The target was the resolvase/invertase-type recombinase catalytic domain-containing protein from Bacillota, possibly a single domain of it.

Target sequence: MNNKHSFRTVLYLRLSDEDKNKLSKEELSQSIKNQEIMLRDYAIEQGFKVVGVYNDDDWSGSDATRPDFNRMIEECKNGNVDIVLCKTQARFARDMELVEKYIHNLFHEWNVRFIQR

Starting nanobody, numbered sequentially along the chain: EVQLVESGGGLVRAGGSLRLSCAASLRTFTFGIFTMGWFRQDPGKEREFVAAIYWSGGDTSYPDSVKGRFTISKDNARNAVYLQMNNLKPEDTAVYYCAVTIYSSTRSDYYDYWGQGTQVTVSS

Co-folded model of the target and the binder:
């Protein structure tokens, strides 16, 4: 039984390349926190239930490119996620092949709604 | 609601092994979108990250101080996590805590639910 309170939502947080080049470590940490606060406020307003938070900028020492992004994608594929919430589409992916692959194709197939806020 | 119960602590000689267990009541969590971790704490200090496992994918993380000696694993059927601790050193003496979070993080301040802790003592 689906209603707004049962909409399983994950947040994907990411620093822009420009911010990484320009901001101090403390400013970068605050930027990520501000993204999370904004997205959580939106989720509350819409009745979405946040069930996971992904942030590749907090994961250290991985050989894999974007390990949290890939974890999130696997949960979407497995039917555990209804909504992916990002600040912008560019935060999700800048590569248009990835945008076409997920936002315009696989997310539709998996019944995952992509929302940029 | 969420309950975590650790067991398996005790006294062991340096070079020995222990296996910690954490039985978890996790039915309020969405399937697989959570991280379970082991932390340890000396009196008067902050909790130190020891091991984490992202439940759905089984990905693990360890600090350099225990990498190669400690292994976190899970049992989906029992809703349990384990910490296999090999080649124990006196420096590993601490209270060990099991914890769970919806964040993909190894920082203790992101963990919302904690067990009571189990004492591990490694003698010379």
């Amino acid at each position: 039984m689906n209603n707004k309170h049962s909409f399983r939502t994950v947040l994907y947080l990411r620093l822009s390349d420009e911010d990484k080049n320009k901001l101090s470590k403390e400013e970068l940490s605050q930027s990520i926190k501000n993204q999370e606060i904004m997205l959580r406020d939106y989720a509350i307003e819409q009745g979405f239930k946040v069930v996971g938070v992904y942030n590749d900028d907090d994961w250290s020492g991985s050989d894999a490119t974007r390990p949290d992004f890939n974890r999130m994608i696997e949960e979407c594929k497995n039917g555990n996620v209804d909504i992916v919430l990002c600040k912008t589409q560019a935060r999700f992916a800048r590569d248009m092949e990835l945008v076409e692959k997920y936002i315009h194709n696989l997310f539709h197939e998996w019944n995952v709604r992509f929302i940029q806020r | 609601e969420v309950q975590l119960v650790e067991s398996g602590g005790g006294l062991v000689r340096a070079g020995g092994s222990l296996r910690l267990s954490c039985a978890a009541s996790l039915r309020t969590f969405t399937f697989g979108i959570f991280t379970m971790g082991w932390f340890r704490q000396d009196p008067g200090k902050e909790r130190e990250f020891v091991a984490a496992i992202y439940w759905s994918g089984g990905d693990t993380s360890y600090p350099d101080s225990v990498k190669g000696r400690f292994t976190i694993s899970k049992d989906n059927a029992r809703n349990a996590v384990y910490l296999q601790m090999n080649n124990l050193k006196p420096e590993d003496t601490a209270v060990y805590y099991c914890a769970v979070t919806i964040y993909s993080s190894t920082r203790s301040d992101y963990y919302d639910y904690w067990g009571q802790g189990t004492q591990v003592t490694v003698s010379s």

All structures and effects on binding described here were predicted by computer, not measured in a laboratory.

Step 1 changed Tyr54 to Thr and Asp59 to Tyr in the binder's CDR2, and the variant was predicted to bind worse than the starting design. Binder Tyr54 had hydrogen-bonded to the target's own Tyr54 and Glu75 and rested against its Tyr54 and Arg71, while binder Asp59 had formed a salt bridge with that arginine. Threonine has much less reach and tyrosine lacks the negative charge, so either substitution could have hurt. The variant had no reliable pose and was dropped.

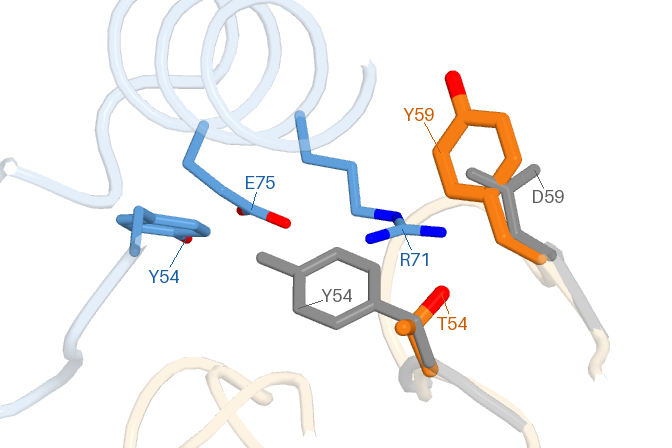
Tyr54 to Thr and Asp59 to Tyr, overlaid on the earlier pose by target Tyr54, Arg71 and Glu75, with old side chains gray, new ones orange and target residues blue. In every panel, a dashed line is a polar contact in that particular model; only those that persist from model to model count as bonds in the text.

Step 2 changed Asp59 to Gln and Ser61 to Trp, both in CDR2, and the computed outcome was positive for binding. Binder Gln59 replaced the salt bridge to target Arg71 with a hydrogen bond. Binder Ser61 had touched target Trp59, and the larger Trp61 covered both that residue and Arg71, plausibly because an indole lies well against rings and arginine side chains. Elsewhere, binder Phe31 gained contact with target Arg8, while Thr30, Tyr54 and Ser104 of the binder each lost some contact. Both substitutions were carried forward.

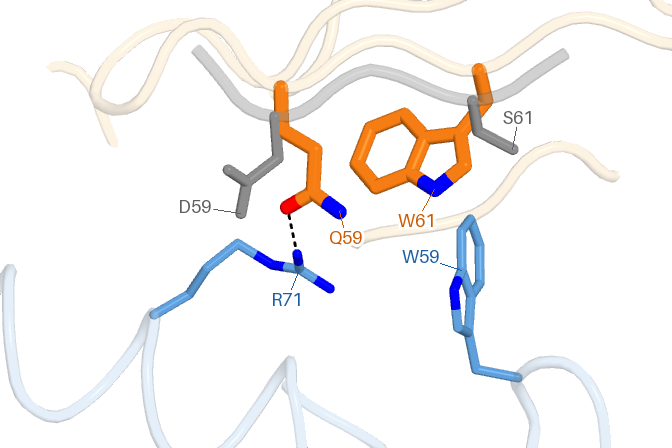
Ser61 to Trp and Asp59 to Gln, with target Trp59 and Arg71.

Step 3 combined Phe31 to Tyr in CDR1 with Tyr54 to Leu, which was predicted to reduce affinity greatly compared with the best design so far. Binder Phe31 had lain against target Arg8 and Asn80, its backbone hydrogen-bonded to the latter. Tyrosine added only a hydroxyl there, whereas leucine removed the one behind binder Tyr54's hydrogen bonds. That made position 54 the likelier cause, though no dependable pose emerged to check this.

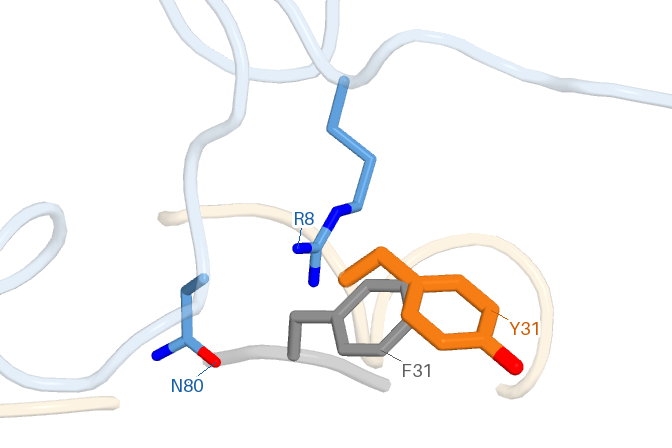
Phe31 to Tyr, overlaid on the earlier pose beside target Arg8 and Asn80.

Step 4 swapped Phe31 to Leu and, in CDR3, Ile102 to Thr, which severely impaired modelled binding. Binder Ile102 had packed against Val51 and Gly52 at a target strand, with a backbone hydrogen bond to target Val53. A smaller, polar threonine probably suited this nonpolar patch poorly, but the ring at binder position 31 went at the same time. The variant could not be placed with confidence.

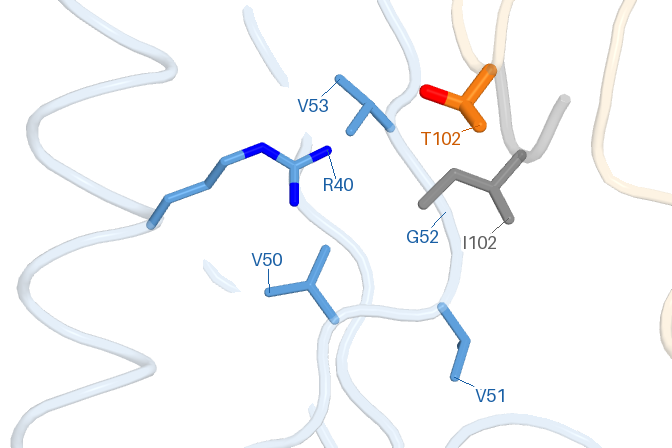
Ile102 to Thr, with target Arg40, Val50, Val51, Gly52 and Val53.

Step 5 changed Phe31 to Gly and Gly32 to Tyr in CDR1, giving a variant that was predicted to bind better and was kept. Binder position 31 gave up target Arg8 and Asn80 and only grazed Val51. Binder position 32, previously just brushing target Glu75, now laid a ring against target Lys49 and Val51. Binder Ile33 traded packing on Val51 for a backbone hydrogen bond to it, Ile102 lost target Gly52, and binder Tyr54 and Ser104 regained the contacts lost in step 2. Moving the ring along the loop may have let CDR1 settle closer to the target backbone.

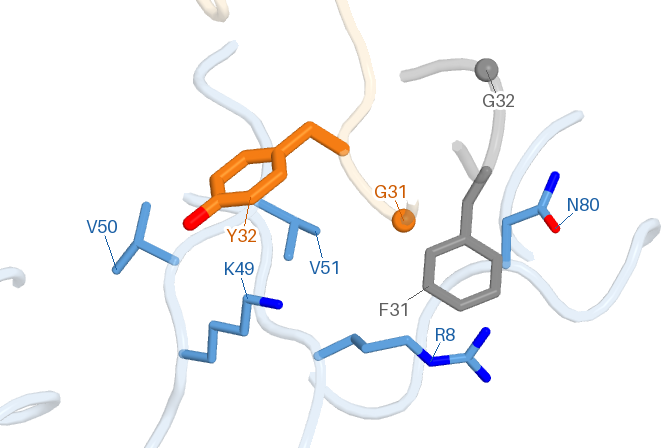
Phe31 to Gly and Gly32 to Tyr, with target Arg8, Lys49, Val50, Val51 and Asn80.

Step 6 brought together Thr30 to Ser and Gly31 to Gln in CDR1 and Ser104 to Thr in CDR3, and the computed effect on binding was favorable. Binder position 30 lost a faint contact with target Lys49, to which the new Gln31 hydrogen-bonded. Binder Thr104 kept serine's packing on target Tyr54 and hydrogen bond to Asp68 and added packing on Asp68, but gave up the bonds to Val53 and Arg71. Binder Ile102 recovered target Gly52, while binder Trp61 and Thr106 left target Trp59. All three substitutions were carried forward, their individual contributions unresolved.

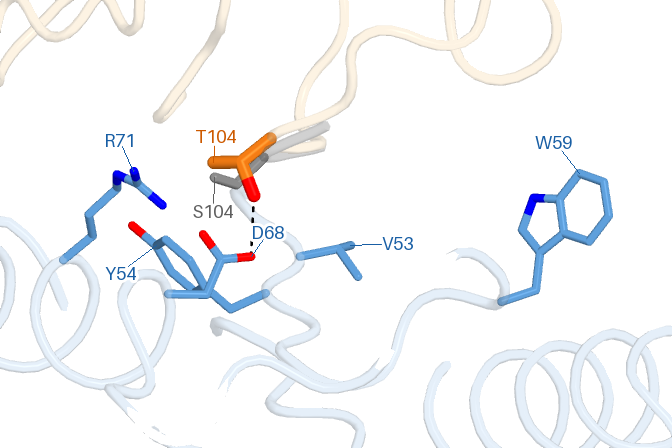
Ser104 to Thr, with target Val53, Tyr54, Trp59, Asp68 and Arg71.

Step 7 paired Tyr32 to Gly with Ile102 to Thr and was predicted to lower affinity sharply against the best design so far. Both original binder residues had packed on target Val51, with Tyr32 also covering Lys49 and Ile102 covering Gly52. No convincing pose was found, perhaps because so much nonpolar cover was removed from one patch.

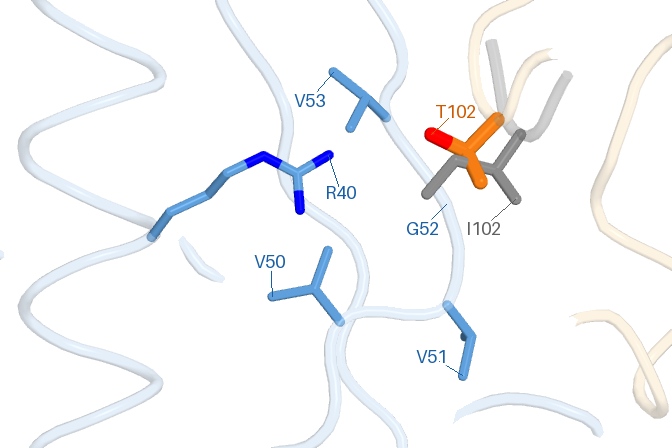
Ile102 to Thr, shown with target Arg40 and Val50 through Val53.

Step 8 introduced Ile33 to Thr in CDR1 and Tyr54 to Met, and predicted binding suffered badly. Binder Ile33 had bonded to the backbone of target Val51 and leaned on Glu75, the glutamate also held by binder Tyr54. Threonine offers less packing surface and methionine has no hydroxyl, so the grip on Glu75 may have weakened from both sides. The pose was too uncertain to tell.

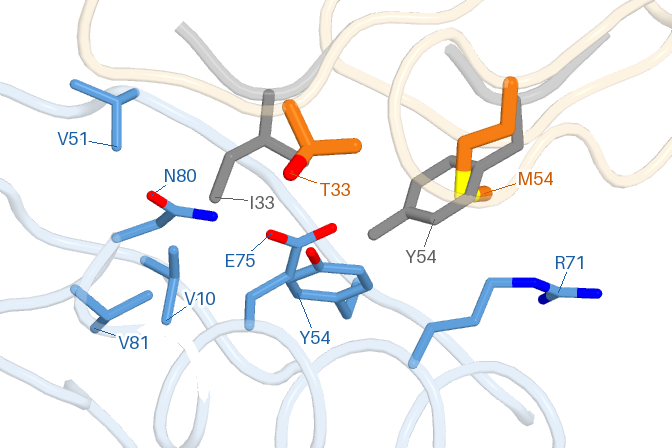
Ile33 to Thr and Tyr54 to Met, overlaid on the earlier pose among target Val51, Tyr54, Arg71 and Glu75.

Step 9 changed Ile33 to Phe and Gln59 to Trp, and the variant was predicted to bind far worse. Binder Phe33 kept the backbone bond and spread beyond target Glu75 to Val10, Val51, Asn80 and Val81. Binder Trp59 packed on target Arg71, which glutamine had by then only skimmed. Binder Gln31 gained packing on target Lys49, but binder Tyr32 lost it, and Ile102 came off target Val51 and Gly52. The added bulk seemed to gain contacts at its neighbors' expense.

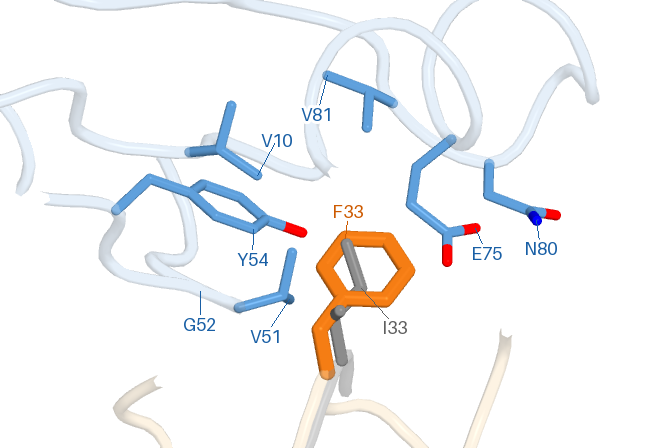
Ile33 to Phe, with target Val10, Val51, Glu75, Asn80 and Val81.

Step 10 combined Gln31 to Lys, Tyr54 to Val and, in CDR3, Arg107 to Gln, with a strongly negative computed outcome for binding. Binder Gln31 had hydrogen-bonded to target Lys49, which a second lysine might repel. Valine could not supply binder Tyr54's side-chain hydrogen bonds, and binder Arg107 had been lying against target Trp59. Without a trustworthy pose, these possible costs could not be separated.

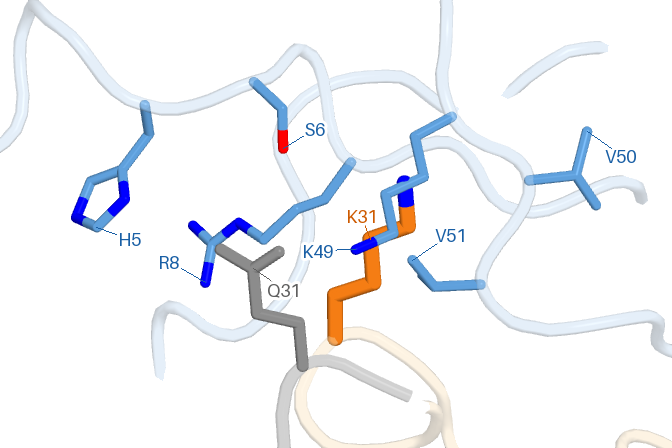
Gln31 to Lys, overlaid on the earlier pose near target Ser6, Arg8, Lys49 and Val51.

Step 11 changed Tyr54 to Arg and Gln59 to Gly and was expected to reduce affinity heavily. Arginine could in principle pair with target Glu75, but it put a positive charge where the binder's ring had rested on target Arg71. Binder Gln59 had made little contact, so the ring seemed the greater loss, although no reliable pose was obtained.

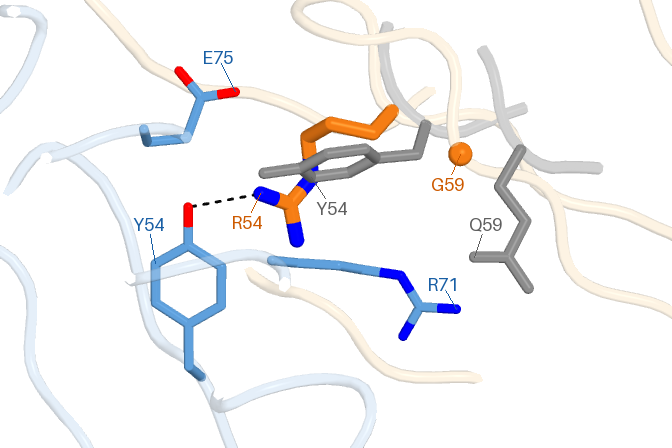
Tyr54 to Arg and Gln59 to Gly, with target Tyr54, Arg71 and Glu75.

Step 12 swapped Ile33 to Leu and Tyr54 to Ile, which greatly weakened modelled binding. Binder Leu33 retained the backbone bond and the contact with target Glu75, adding packing on Val51 and Asn80. Binder Ile54 still touched target Arg71 but lost all contact with target Tyr54 and Glu75. This suggested that nonpolar packing could not stand in for the tyrosine's ring and hydroxyl together.

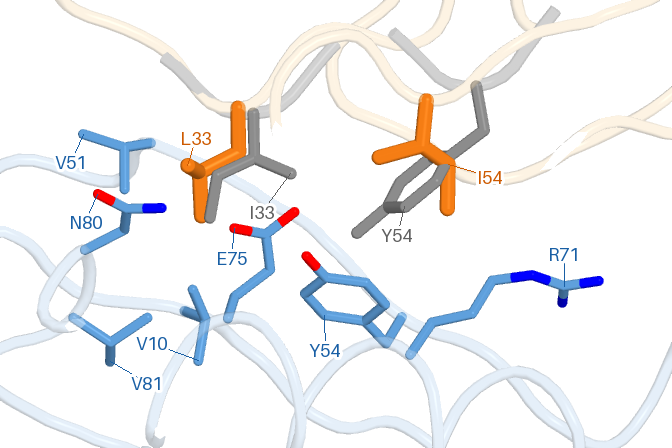
Ile33 to Leu and Tyr54 to Ile, with target Val51, Tyr54, Arg71, Glu75 and Asn80.

Step 13 changed Tyr32 to Pro and Ile102 to Val, giving a much poorer predicted binder. Binder Pro32 kept target Val51 but lost Lys49, and binder Val102 merely packed on target Val53, without the backbone bond or the contacts with Val51 and Gly52. The pose shifted: binder Gln31 bonded to target Arg40 instead of Lys49, it and Ile33 packed on target Val51, and binder Tyr54 lost its bond to target Glu75 and its packing on target Tyr54. The two larger side chains may have been holding the binder in register.

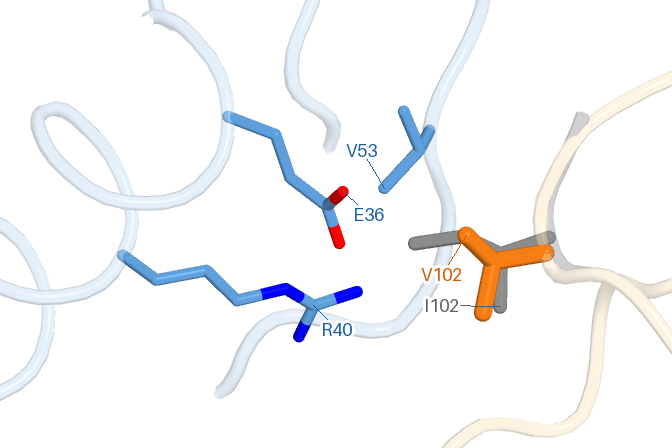
Ile102 to Val, with the old binder overlaid on the new pose by target Glu36, Arg40 and Val53.

Step 14 paired Tyr54 to Ser with Tyr103 to Phe in CDR3, and the computed outcome for binding was markedly negative. Binder Tyr103 had packed on target Glu36 and Val53 and hydrogen-bonded to Glu36 and Arg40 on a helix. Phenylalanine kept the ring without the hydroxyl, while serine at binder position 54 kept a hydroxyl without the ring's reach. Either could explain the result, and the pose was unresolved.

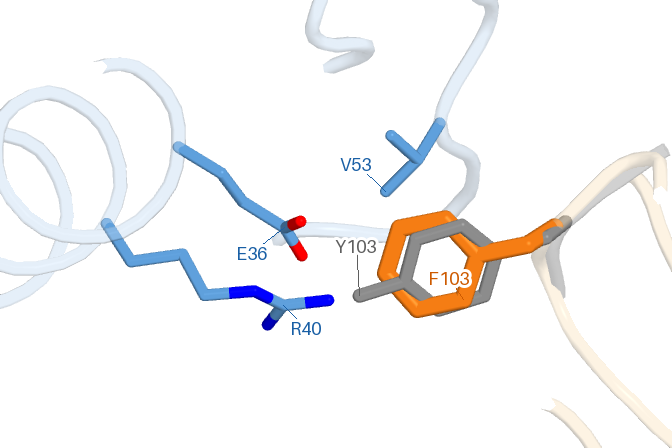
Tyr103 to Phe, overlaid on the earlier pose with target Glu36, Arg40 and Val53.

Step 15 combined Tyr32 to Leu, Gln59 to Tyr and Tyr103 to Phe, and was predicted to cut affinity steeply. The binder lost the ring that had covered target Lys49 and Val51, gained bulk where it had scarcely met target Arg71, and again lacked the hydroxyl facing target Glu36 and Arg40. No credible pose emerged, even with binder Tyr54 intact.

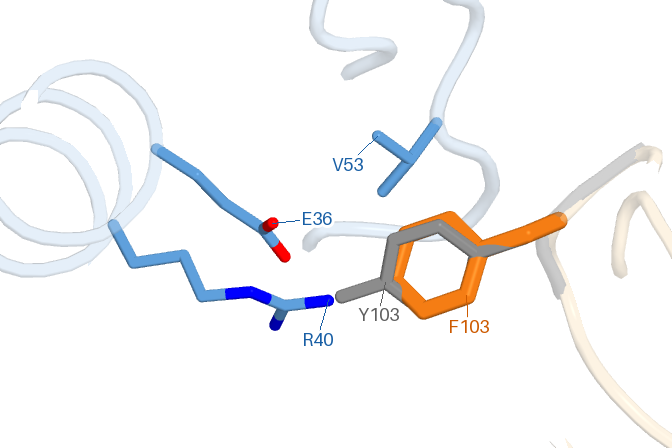
Tyr103 to Phe, laid onto the earlier pose beside target Glu36, Arg40 and Val53.

The best design overall came from step 6. It carried Thr30 to Ser, Phe31 to Gln, Gly32 to Tyr, Asp59 to Gln, Ser61 to Trp and Ser104 to Thr, had a confidently modelled interface, and was predicted to bind far better than the start.

Final sequence: EVQLVESGGGLVRAGGSLRLSCAASLRTFSQYIFTMGWFRQDPGKEREFVAAIYWSGGQTWYPDSVKGRFTISKDNARNAVYLQMNNLKPEDTAVYYCAVTIYTSTRSDYYDYWGQGTQVTVSS

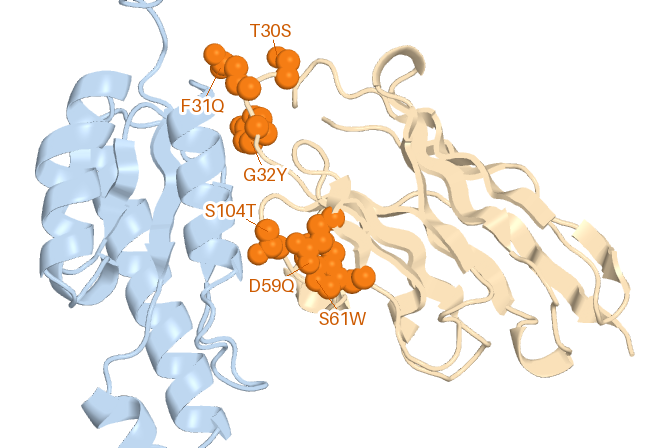
The whole final complex, with the target pale blue, the binder pale orange and side chains that differ from the start as orange spheres.

The predictions favored a binder that met the backbone of target Val51 and Val53 through Ile33 and Ile102, with a tyrosine on either side: binder Tyr54 for target Tyr54, Arg71 and Glu75, and binder Tyr103 for target Glu36 and Arg40. Around that core, they favored binder Gln31 and an aromatic Tyr32 at target Lys49, small hydroxyl side chains at binder positions 56 and 104 for target Glu75 and Asp68, binder Trp61 over target Arg71, and binder Arg107 against target Trp59.

The things to avoid, as predicted, were replacing binder Tyr54 or Ile33, shrinking Tyr32 or Ile102, removing the Tyr103 hydroxyl, and putting an aromatic residue at binder position 59. Because no substitution was tested alone, these preferences remained inferences, best supported at binder position 54, where every replacement belonged to a variant with weaker predicted binding.